# Mutating a minibinder against a Planctomycetaceae sulfatase-modifying factor-like domain

The target is a sulfatase-modifying factor enzyme-like domain-containing protein from Planctomycetaceae.

Target sequence: MSKFIRESAVTLPEQLTLPLSSEVSMEFRLIQPGRFRMGSRDGDSNEQPVHLVEITHRYYMGIYPVTQEQFTVWTESEGFDHENEFPGNPHHPAENIRWNEARDFCEWWAREHQSHLPPGLIAGLPSEAEWEYACRAGTETEYHTGDGAAALSAVGWFAENSESKTHPVGEKLPNDFGLYDMHGNVWEWCSDAIDANAYRKRVAGARDPGVKASDIGKSEEDAYRVLRGGSWNFSEWWCRAAYRNWRKPVIRYWDRGFRVCLFLGPCPDEPDSTEAESEPVPGDGVRREAETQSQGTGGDAAEVNLSESHFPSRSDGTQF

Starting binder sequence: VSKETLLKKHREVMGVFQEVVDKYDFGKAEIRQMEKEGFDYLEENFEEEEVDEEEVREIFLSV

Predicted complex (target, then binder):
């Protein structure tokens, strides 16, 4: 039930370049709301059913994964070192990133640039649905350029073409939304906790879906988090737009990074916005990521079938 | 564990994977599962300096 009433109150350029420091910036594309078919018919069981998702809001998405030079601005500001496995070119994606660190970067980033943003923008990780919507950019194929490894080779770095390493961002072709490296290079953290059954709960469709840790009876620290897009060391199957990966939020590894999104929160002076989405409270302090509901870490409860999310995909556990 | 060690381990595990795939006539779903098992092994054992190739082979063959 979201509305786009914010457009008239906030001017949103189609492209946005924001400084992280005097010499380092981050580029964003405005993603328009829309509908798409999420999942795959022929993929793992957790990618099924294919279901209609409506993204009801505009948001900015970084046109690249966060680069090593961009991440270094944060780590130097916080007084710690971060070790990438593929250093050298500062435009390689940052990797060895824990989910927690990706969230902390976004919180820090929003605070550092709040005075230069239209009022109400909040930095955060994309939801899994926002990620897949932006990755597909209107397509329903395995990769936004088509099906098969040849289509992937035009747009992504994966096991067959990466030479066993990450590559500088933006060297492959972008999708129709102007986003790069949505397939391959590094896995990208999303905000969602993994729920292998989420799509079955959405067979009738969903508006702005997302899975919070509390939805699966986990704390923020314990919930396994979604990774999307595949990476330089995985074959083409794992790099499909629909493929869902997950890992513990505290584990770093050389194949995963993230990209930043900027979200509009409710303007305090605008009409009541409770009718659609959770109500982001402007006074929630500086933790302004789209986490108006993130504090819902609740009891323990039904452990997602995540005991399988560490090993062979539970999608294959369907041993049909 | 150094990058060089991680790359060596990756090559060893994926080498055993390819050996098994080449030697037997597995279906596509089984091959995908084996590949995932290899990636999971590497991540779960990233602190180890060595790969136990026989253990890895047994993991693949038990898919």
């Amino acid at each position: 039930m979201s509305k786009f009433i914010r457009e008239s109150a906030v001017t949103l350029p189609e492209q946005l370049t924001l400084p992280l420091s005097s010499e380092v910036s981050m580029e964003f594309r405005l993603i328009q709301p829309g509908r798409f078919r999420m999942g795959s018919r022929d993929g793992d069981s957790n990618e099924q059913p294919v279901h209609l998702v409506e993204i009801t809001h505009r948001y900015y998405m970084g046109i690249y994964p966060v680069t090593q030079e961009q991440f270094t601005v944060w780590t130097e500001s916080e007084g710690f070192d971060h070790e990438n496995e593929f250093p050298g070119n500062p435009h390689h994606p940052a990797e060895n990133i824990r989910w927690n660190e990706a969230r902390d970067f976004c919180e820090w980033w929003a605070r550092e640039h709040q005075s230069h943003l239209p009022p109400g923008l909040i930095a955060g990780l994309p939801s899994e649905a926002e990620w897949e919507y932006a990755c597909r950019a209107g397509t329903e194929t395995e990769y936004h350029t088509g099906d098969g490894a040849a289509a992937l080779s035009a747009v992504g770095w994966f096991a067959e073409n990466s030479e066993s390493k990450t590559h500088p961002v933006g060297e492959k072709l972008p999708n129709d939304f102007g986003l790069y490296d949505m397939h391959g290079n590094v896995w990208e953290w999303c905000s969602d906790a993994i729920d292998a059954n989420a799509y079955r709960k959405r067979v009738a469709g969903a508006r702005d879906p997302g899975v919070k840790a509390s939805d699966i009876g986990k704390s923020e620290e314990d919930a396994y988090r979604v990774l999307r897009g595949g990476s330089w060391n995985f074959s083409e199957w794992w790099c499909r737009a629909a493929y869902r990966n997950w890992r513990k939020p505290v584990i770093r590894y050389w194949d995963r990074g993230f990209r930043v999104c900027l979200f509009l929160g409710p303007c305090p002076d605008e009409p009541d916005s409770t009718e659609a989405e959770s109500e982001p409270v402007p006074g929630d302090g500086v933790r302004r990521e789209a986490e108006t509901q993130s504090q819902g870490t609740g009891g323990d409860a039904a452990e997602v079938n995540l005991s399988e999310s560490h090993f062979p995909s539970r999608s294959d556990g369907t041993q049909f | 564990v150094s990058k060089e060690t991680l790359l060596k381990k990756h090559r060893e595990v994926m080498g055993v994977f390819q050996e098994v795939v080449d030697k037997y006539d597995f279906g596509k779903a089984e091959i995908r599962q084996m590949e995932k098992e290899g990636f999971d092994y590497l991540e779960e054992n990233f602190e180890e300096e060595e790969v136990d190739e026989e253990e890895v082979r047994e993991i693949f063959l038990s898919v």

All structures and binding changes here are predictions from a computational model, and none is measured.

## Round 1: F39Q

F39Q, in the binder's second helix, ranks better than the starting design. The phenylalanine rests against target N233 and F234. Glutamine keeps the contact with F234 and adds hydrogen bonds to the backbone and side chain of N233, which suggests that this spot rewards a polar group that a phenyl ring cannot supply.

The pose also shifts: binder L6 reaches target E85, binder E35 gains a hydrogen bond to the backbone of target S235, and binder K36 is no longer close to the like-charged target R247. These changes may contribute too. F39Q is carried forward.

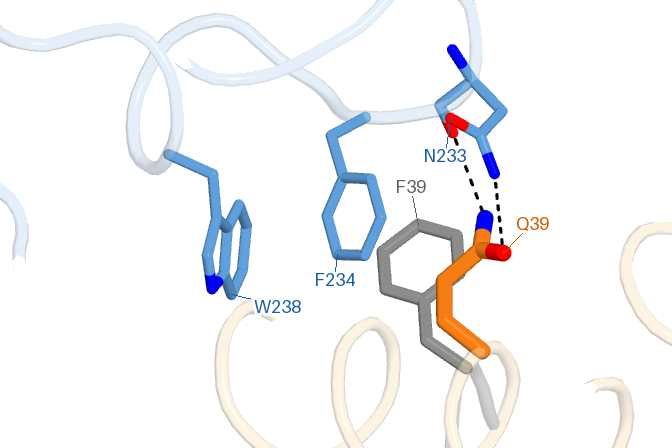
F39Q beside target N233, F234 and W238, with the old side chain in gray, the new one in orange and target residues in blue. In every panel, a dashed line is a polar contact in that particular model; the text goes by what most predictions agree on, which may be fewer bonds.

## Round 2: L6A/E35A/E43A

The triple mutation L6A/E35A/E43A ranks far worse than the best design so far, and the model cannot place it reliably on the target. Before the change, L6 in the first helix lies against target E85 and W254. In the second helix, E35 hydrogen-bonds to target S235 and touches W238, while E43 forms salt bridges with target R247 and R256 and leans on Y253.

Alanine is too short to replace these contacts and has no polar side chain. The cost cannot be divided among the three mutations, and all are dropped.

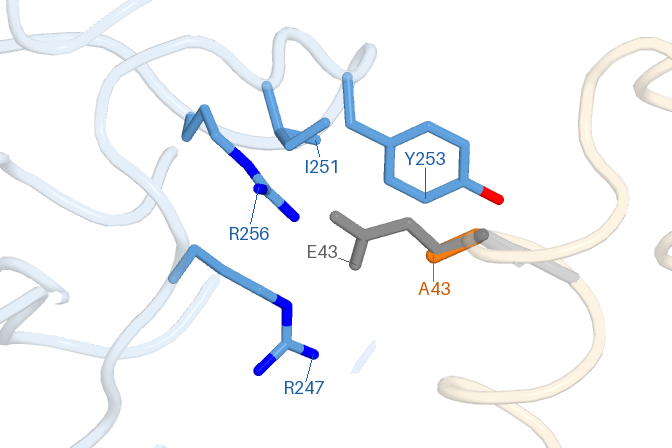
E43A laid onto the earlier design's pose, with target R247, I251, Y253 and R256.

## Round 3: L7D

L7D is predicted to weaken binding greatly, leaving no dependable bound structure. The leucine, in the first helix, sits against the indole ring of target W254. Aspartate is shorter and charged, so it probably gives up that hydrophobic contact and pays to shed water beside the ring. It is also a poorer helix former. L7 stays.

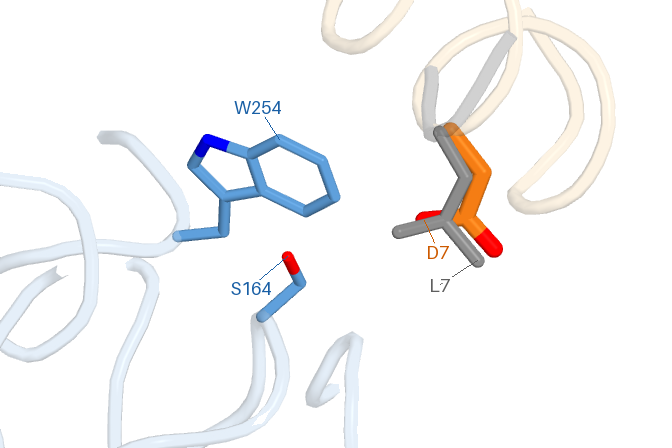
L7D with target S164 and W254.

## Round 4: K3V/Q39L/L42N

With K3V/Q39L/L42N, the binder ranks far worse and its position on the target becomes uncertain. K3 had been touching target F86, Q39 hydrogen-bonding to target N233, and L42 only grazing target Y253.

A leucine side chain at position 39 cannot make glutamine's hydrogen bonds, but valine and asparagine are both less suited to a helix than the residues they replace. Any of these effects could matter, and the set is discarded.

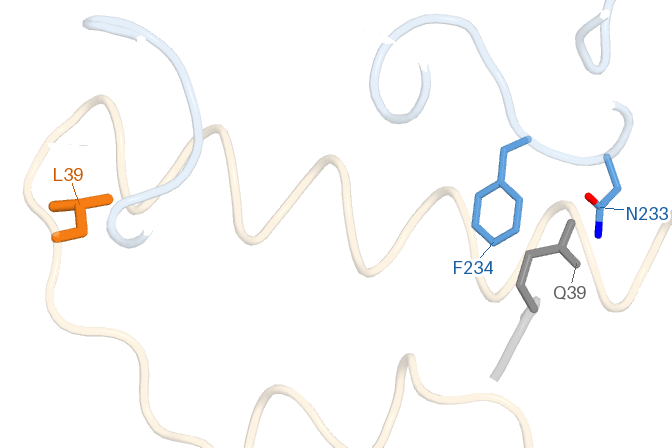
Q39L laid onto the earlier design's pose, next to target N233 and F234.

## Round 5: R32W

R32W, in the second helix, ranks far worse. Arginine lies against target W237, and the new tryptophan does the same, so the contacts do not explain the drop. One possibility is that a flexible, positive side chain suits the indole face better than another rigid ring, through a cation–π interaction. R32 is retained.

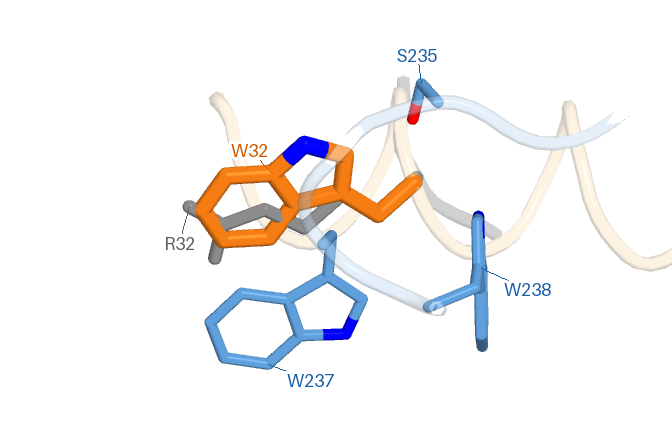
R32W among target S235, W237 and W238.

## Round 6: L6K

A large gain in binding is predicted for L6K. Like leucine, lysine lies against target E85 and W254, but it also forms a salt bridge with E85. It seems to suit both neighbors, offering a hydrocarbon stem to the ring and a positive tip to the carboxylate.

The binder settles differently as well. Its L7 meets target F86 as its K3 loses that contact, and its E43 gains a backbone hydrogen bond with target Y253. Binder K36 returns to the vicinity of target R247, a like-charge pairing that does not cancel the gain. The best design so far now carries L6K/F39Q.

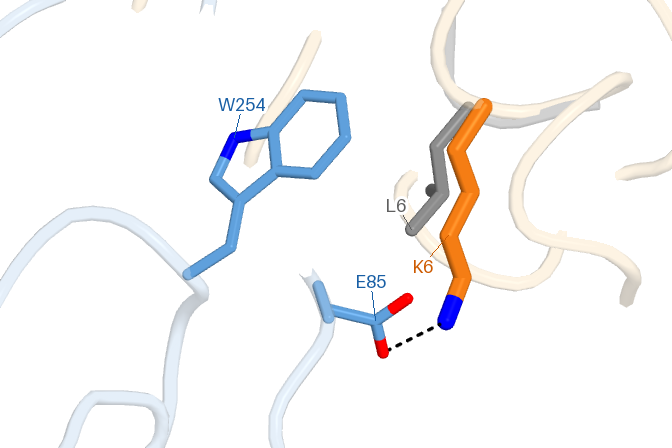
L6K with target E85 and W254.

## Round 7: F46K

F46K, in the loop after the second helix, is predicted to weaken binding sharply. In the best design so far, F46 nestles against target E85, Y253 and W254. Lysine keeps Y253 and hydrogen-bonds to the backbone of target R252, but loses the other two partners. The pose moves, and binder E43 loses its backbone hydrogen bond with Y253.

The new polar contact appears to be a poor trade for a broad ring among aromatic neighbors, so F46 is kept.

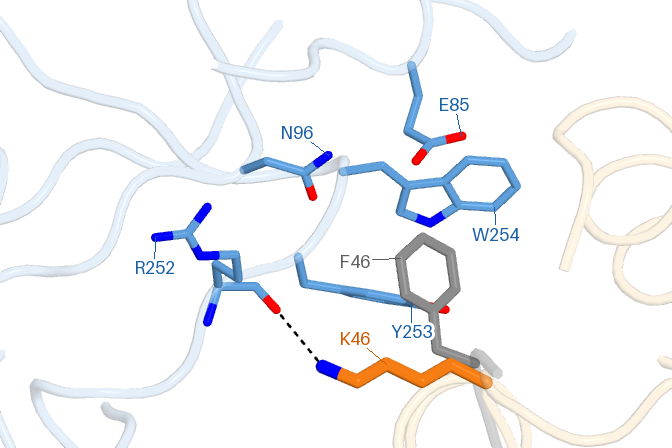
F46K with target E85, N96, R252, Y253 and W254.

## Round 8: L42N

On its own, L42N ranks far worse, and the model finds no convincing placement for it. Binder L42 only brushes target Y253, so direct contact hardly accounts for this. The leucine may instead support the binder's fold, with asparagine weakening the second helix or its packing. This mutation could have been enough to cause the drop in round 4, which leaves the effects of K3V and Q39L unknown. L42 stays.

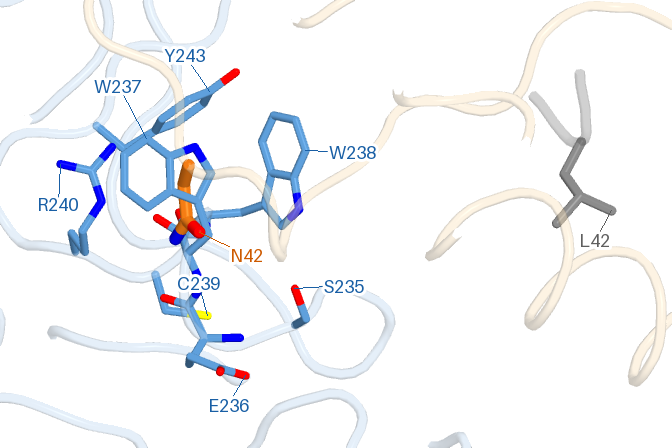
L42N laid onto the earlier design's pose, with target residues including S235, W237, W238 and Y243.

## Round 9: D40L

D40L leaves the ranking about the same. The aspartate, in the second helix, forms a salt bridge with target R247, whereas leucine makes only glancing contact with R247 and T318. Binder K36 also ceases to be near R247.

Either the bridge adds little, perhaps because binder E43 already pairs with that arginine, or the relief of repulsion offsets its loss. The mutation is not adopted.

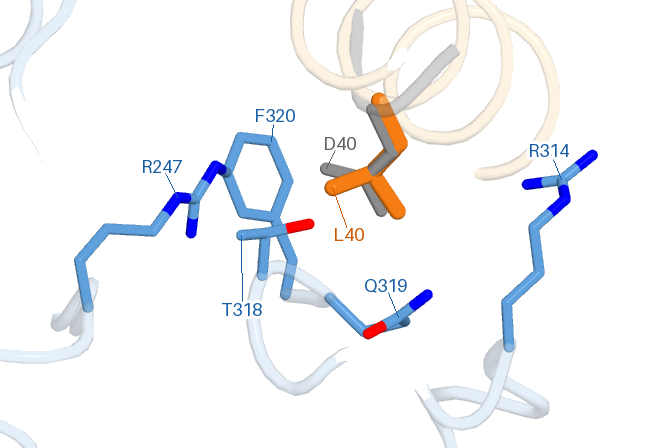
D40L near target R247, R314, T318, Q319 and F320.

## Round 10: E55K

Predicted binding is essentially unchanged by E55K. Neither side chain at this position in the third helix has a consistent contact with the target, which likely explains why the charge reversal is tolerated. The best design so far keeps E55.

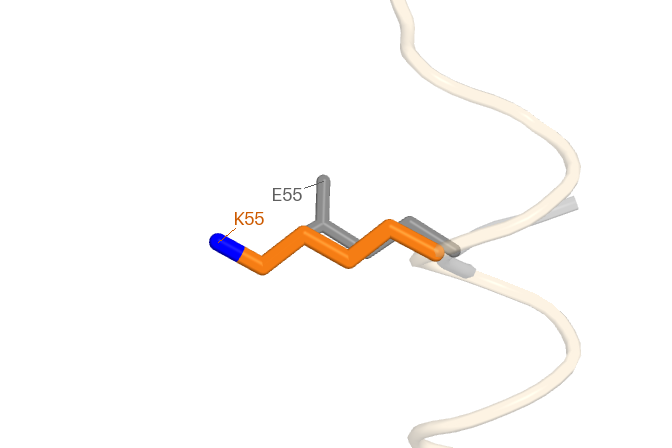
E55K, with no target residue near enough to be drawn.

## Round 11: K3L/H10Y/K36F

The combination K3L/H10Y/K36F ranks better. In the first helix, K3 touches target E85 and hydrogen-bonds to its backbone. Leucine gives up that bond but spreads across target E85, F86 and W254. H10 lies against target W232 and W254, and the longer tyrosine keeps both, reaches target S164 and N233, and hydrogen-bonds to the N233 backbone.

In the second helix, K36F preserves the contact with target W238, adds one with R314, and removes a positive charge near R247. As the pose shifts, binder L7 also meets target S164. Fuller coverage of the aromatic surface and less repulsion are plausible reasons for the gain, though no single mutation can be credited. All three are carried forward.

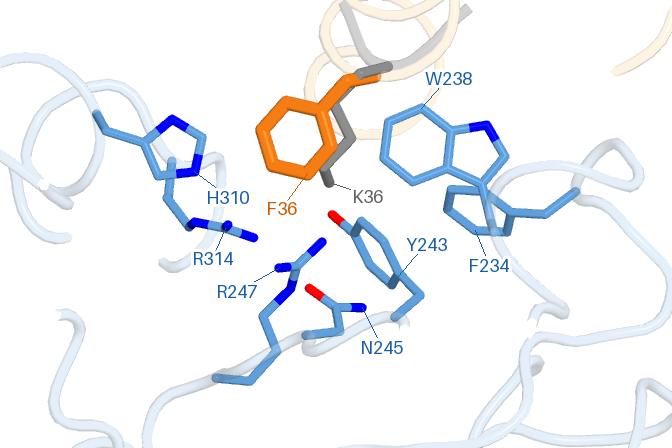
K36F with target residues including F234, W238, R247 and R314.

## Round 12: E37G/D40M/L42H

E37G/D40M/L42H, all in the second helix, ranks far worse and yields no trustworthy complex. E37 and L42 had only marginal contacts, with target S313 and Y253 respectively, while D40 paired with target R247.

Losing that salt bridge was tolerated in round 9, so suspicion falls more on a flexible glycine within the helix and another polar replacement for L42. This round cannot separate them, and none of the three is kept.

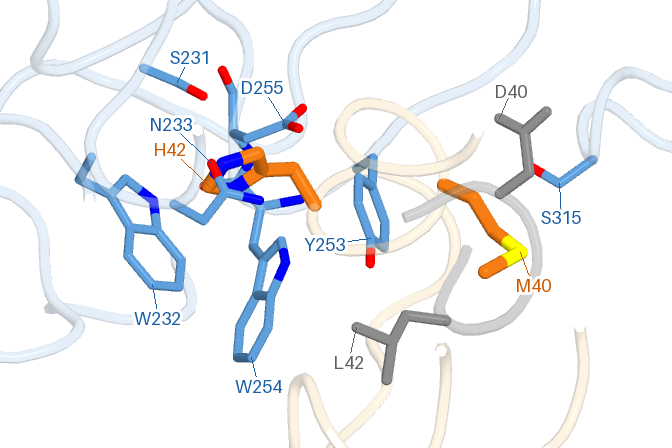
D40M and L42H laid onto the earlier design's pose, with target residues including W232, N233, Y253, W254 and S315.

## Round 13: Y41F

Y41F ranks about level with the best design so far. It removes only a hydroxyl from a second-helix residue, and neither ring makes lasting contact with the target. With no evident gain, Y41 remains.

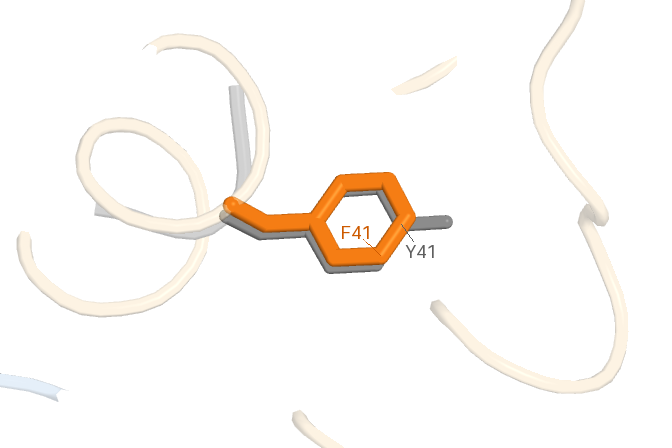
Y41F, which has no target residue close enough to show.

## Round 14: E43G

The model predicts much weaker binding for E43G. Glutamate forms salt bridges with target R247 and R256, lies against R247 and Y253, and has a backbone hydrogen bond with Y253. Glycine merely skims target Y253 and L306. The pose shifts, and binder D40 loses its own bridge to R247.

E43 thus appears to anchor the binder to the arginine pair, although glycine may also loosen the helix. The result fits the drop in round 2, which included E43A. E43 is retained.

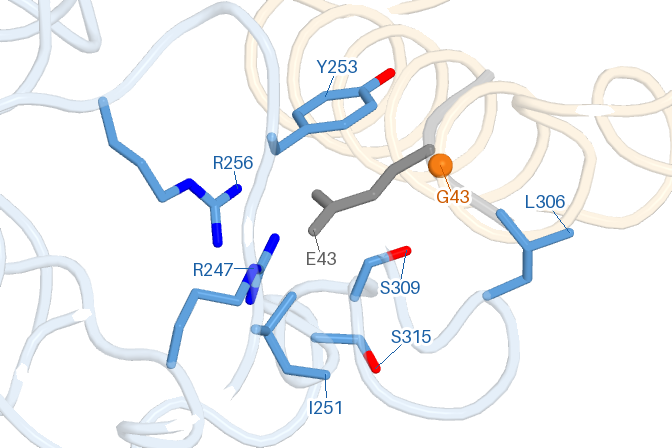
E43G with target residues including R247, Y253, R256 and L306.

## Round 15: L3K/D40K/F46K

L3K/D40K/F46K ranks far worse. Lysine at position 3 keeps target E85 and F86 but loses W254. At position 40, the bridge to target R247 gives way to a faint contact with S313. At position 46, lysine again trades target E85 and W254 for a hydrogen bond to the R252 backbone.

In the altered pose, binder L7 leaves target S164, and the hydrogen bonds from binder Y10 to target N233 and from binder E43 to target Y253 disappear. F46K alone was very costly in round 7 and may explain much of this. The set is rejected.

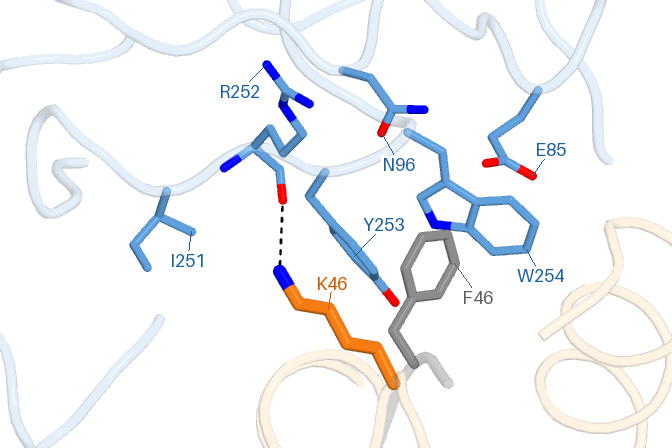
F46K with target E85, N96, I251, R252, Y253 and W254.

## The final design

The best design overall is the one from round 11, carrying K3L/L6K/H10Y/K36F/F39Q. It ranks far better than the start, and its interface is predicted with confidence.

Final binder sequence: VSLETKLKKYREVMGVFQEVVDKYDFGKAEIRQMEFEGQDYLEENFEEEEVDEEEVREIFLSV

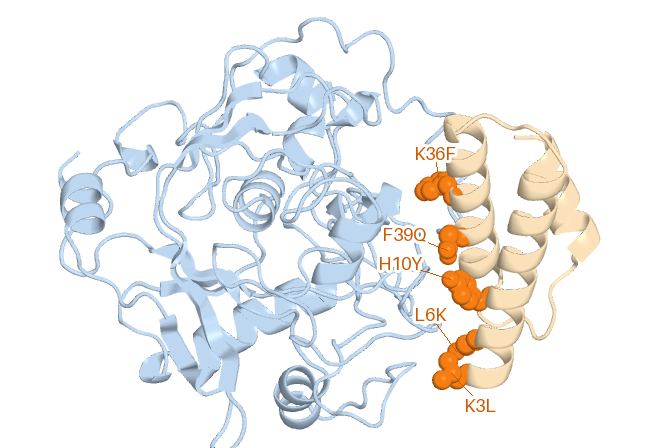
The final complex, with the target in pale blue, the binder in pale orange and the side chains that differ from the start as orange spheres.

## What this target wants from a binder

The predictions favor hydrophobic and aromatic side chains around target F86, W232, Y253 and W254, supplied by binder L3, L7, Y10 and F46. Along the second helix, they favor binder R32 against target W237 and W238, with F36 beside W238. Support for L3, Y10 and F36 comes from their joint introduction.

Polar groups are favored where they have a matching partner: binder K6 with target E85, Q39 with target N233, and E43 with target R247 and R256. Binder E35 hydrogen-bonds to target S235 and W238, though it is never changed alone.

The predictions argue against aspartate at binder position 7, tryptophan at 32, glycine at 43 and lysine at 46. They also favor keeping leucine at 42 despite its slight contact with the target. Positions 40, 41 and 55 look more forgiving, accepting leucine, phenylalanine and lysine respectively with little predicted change in binding.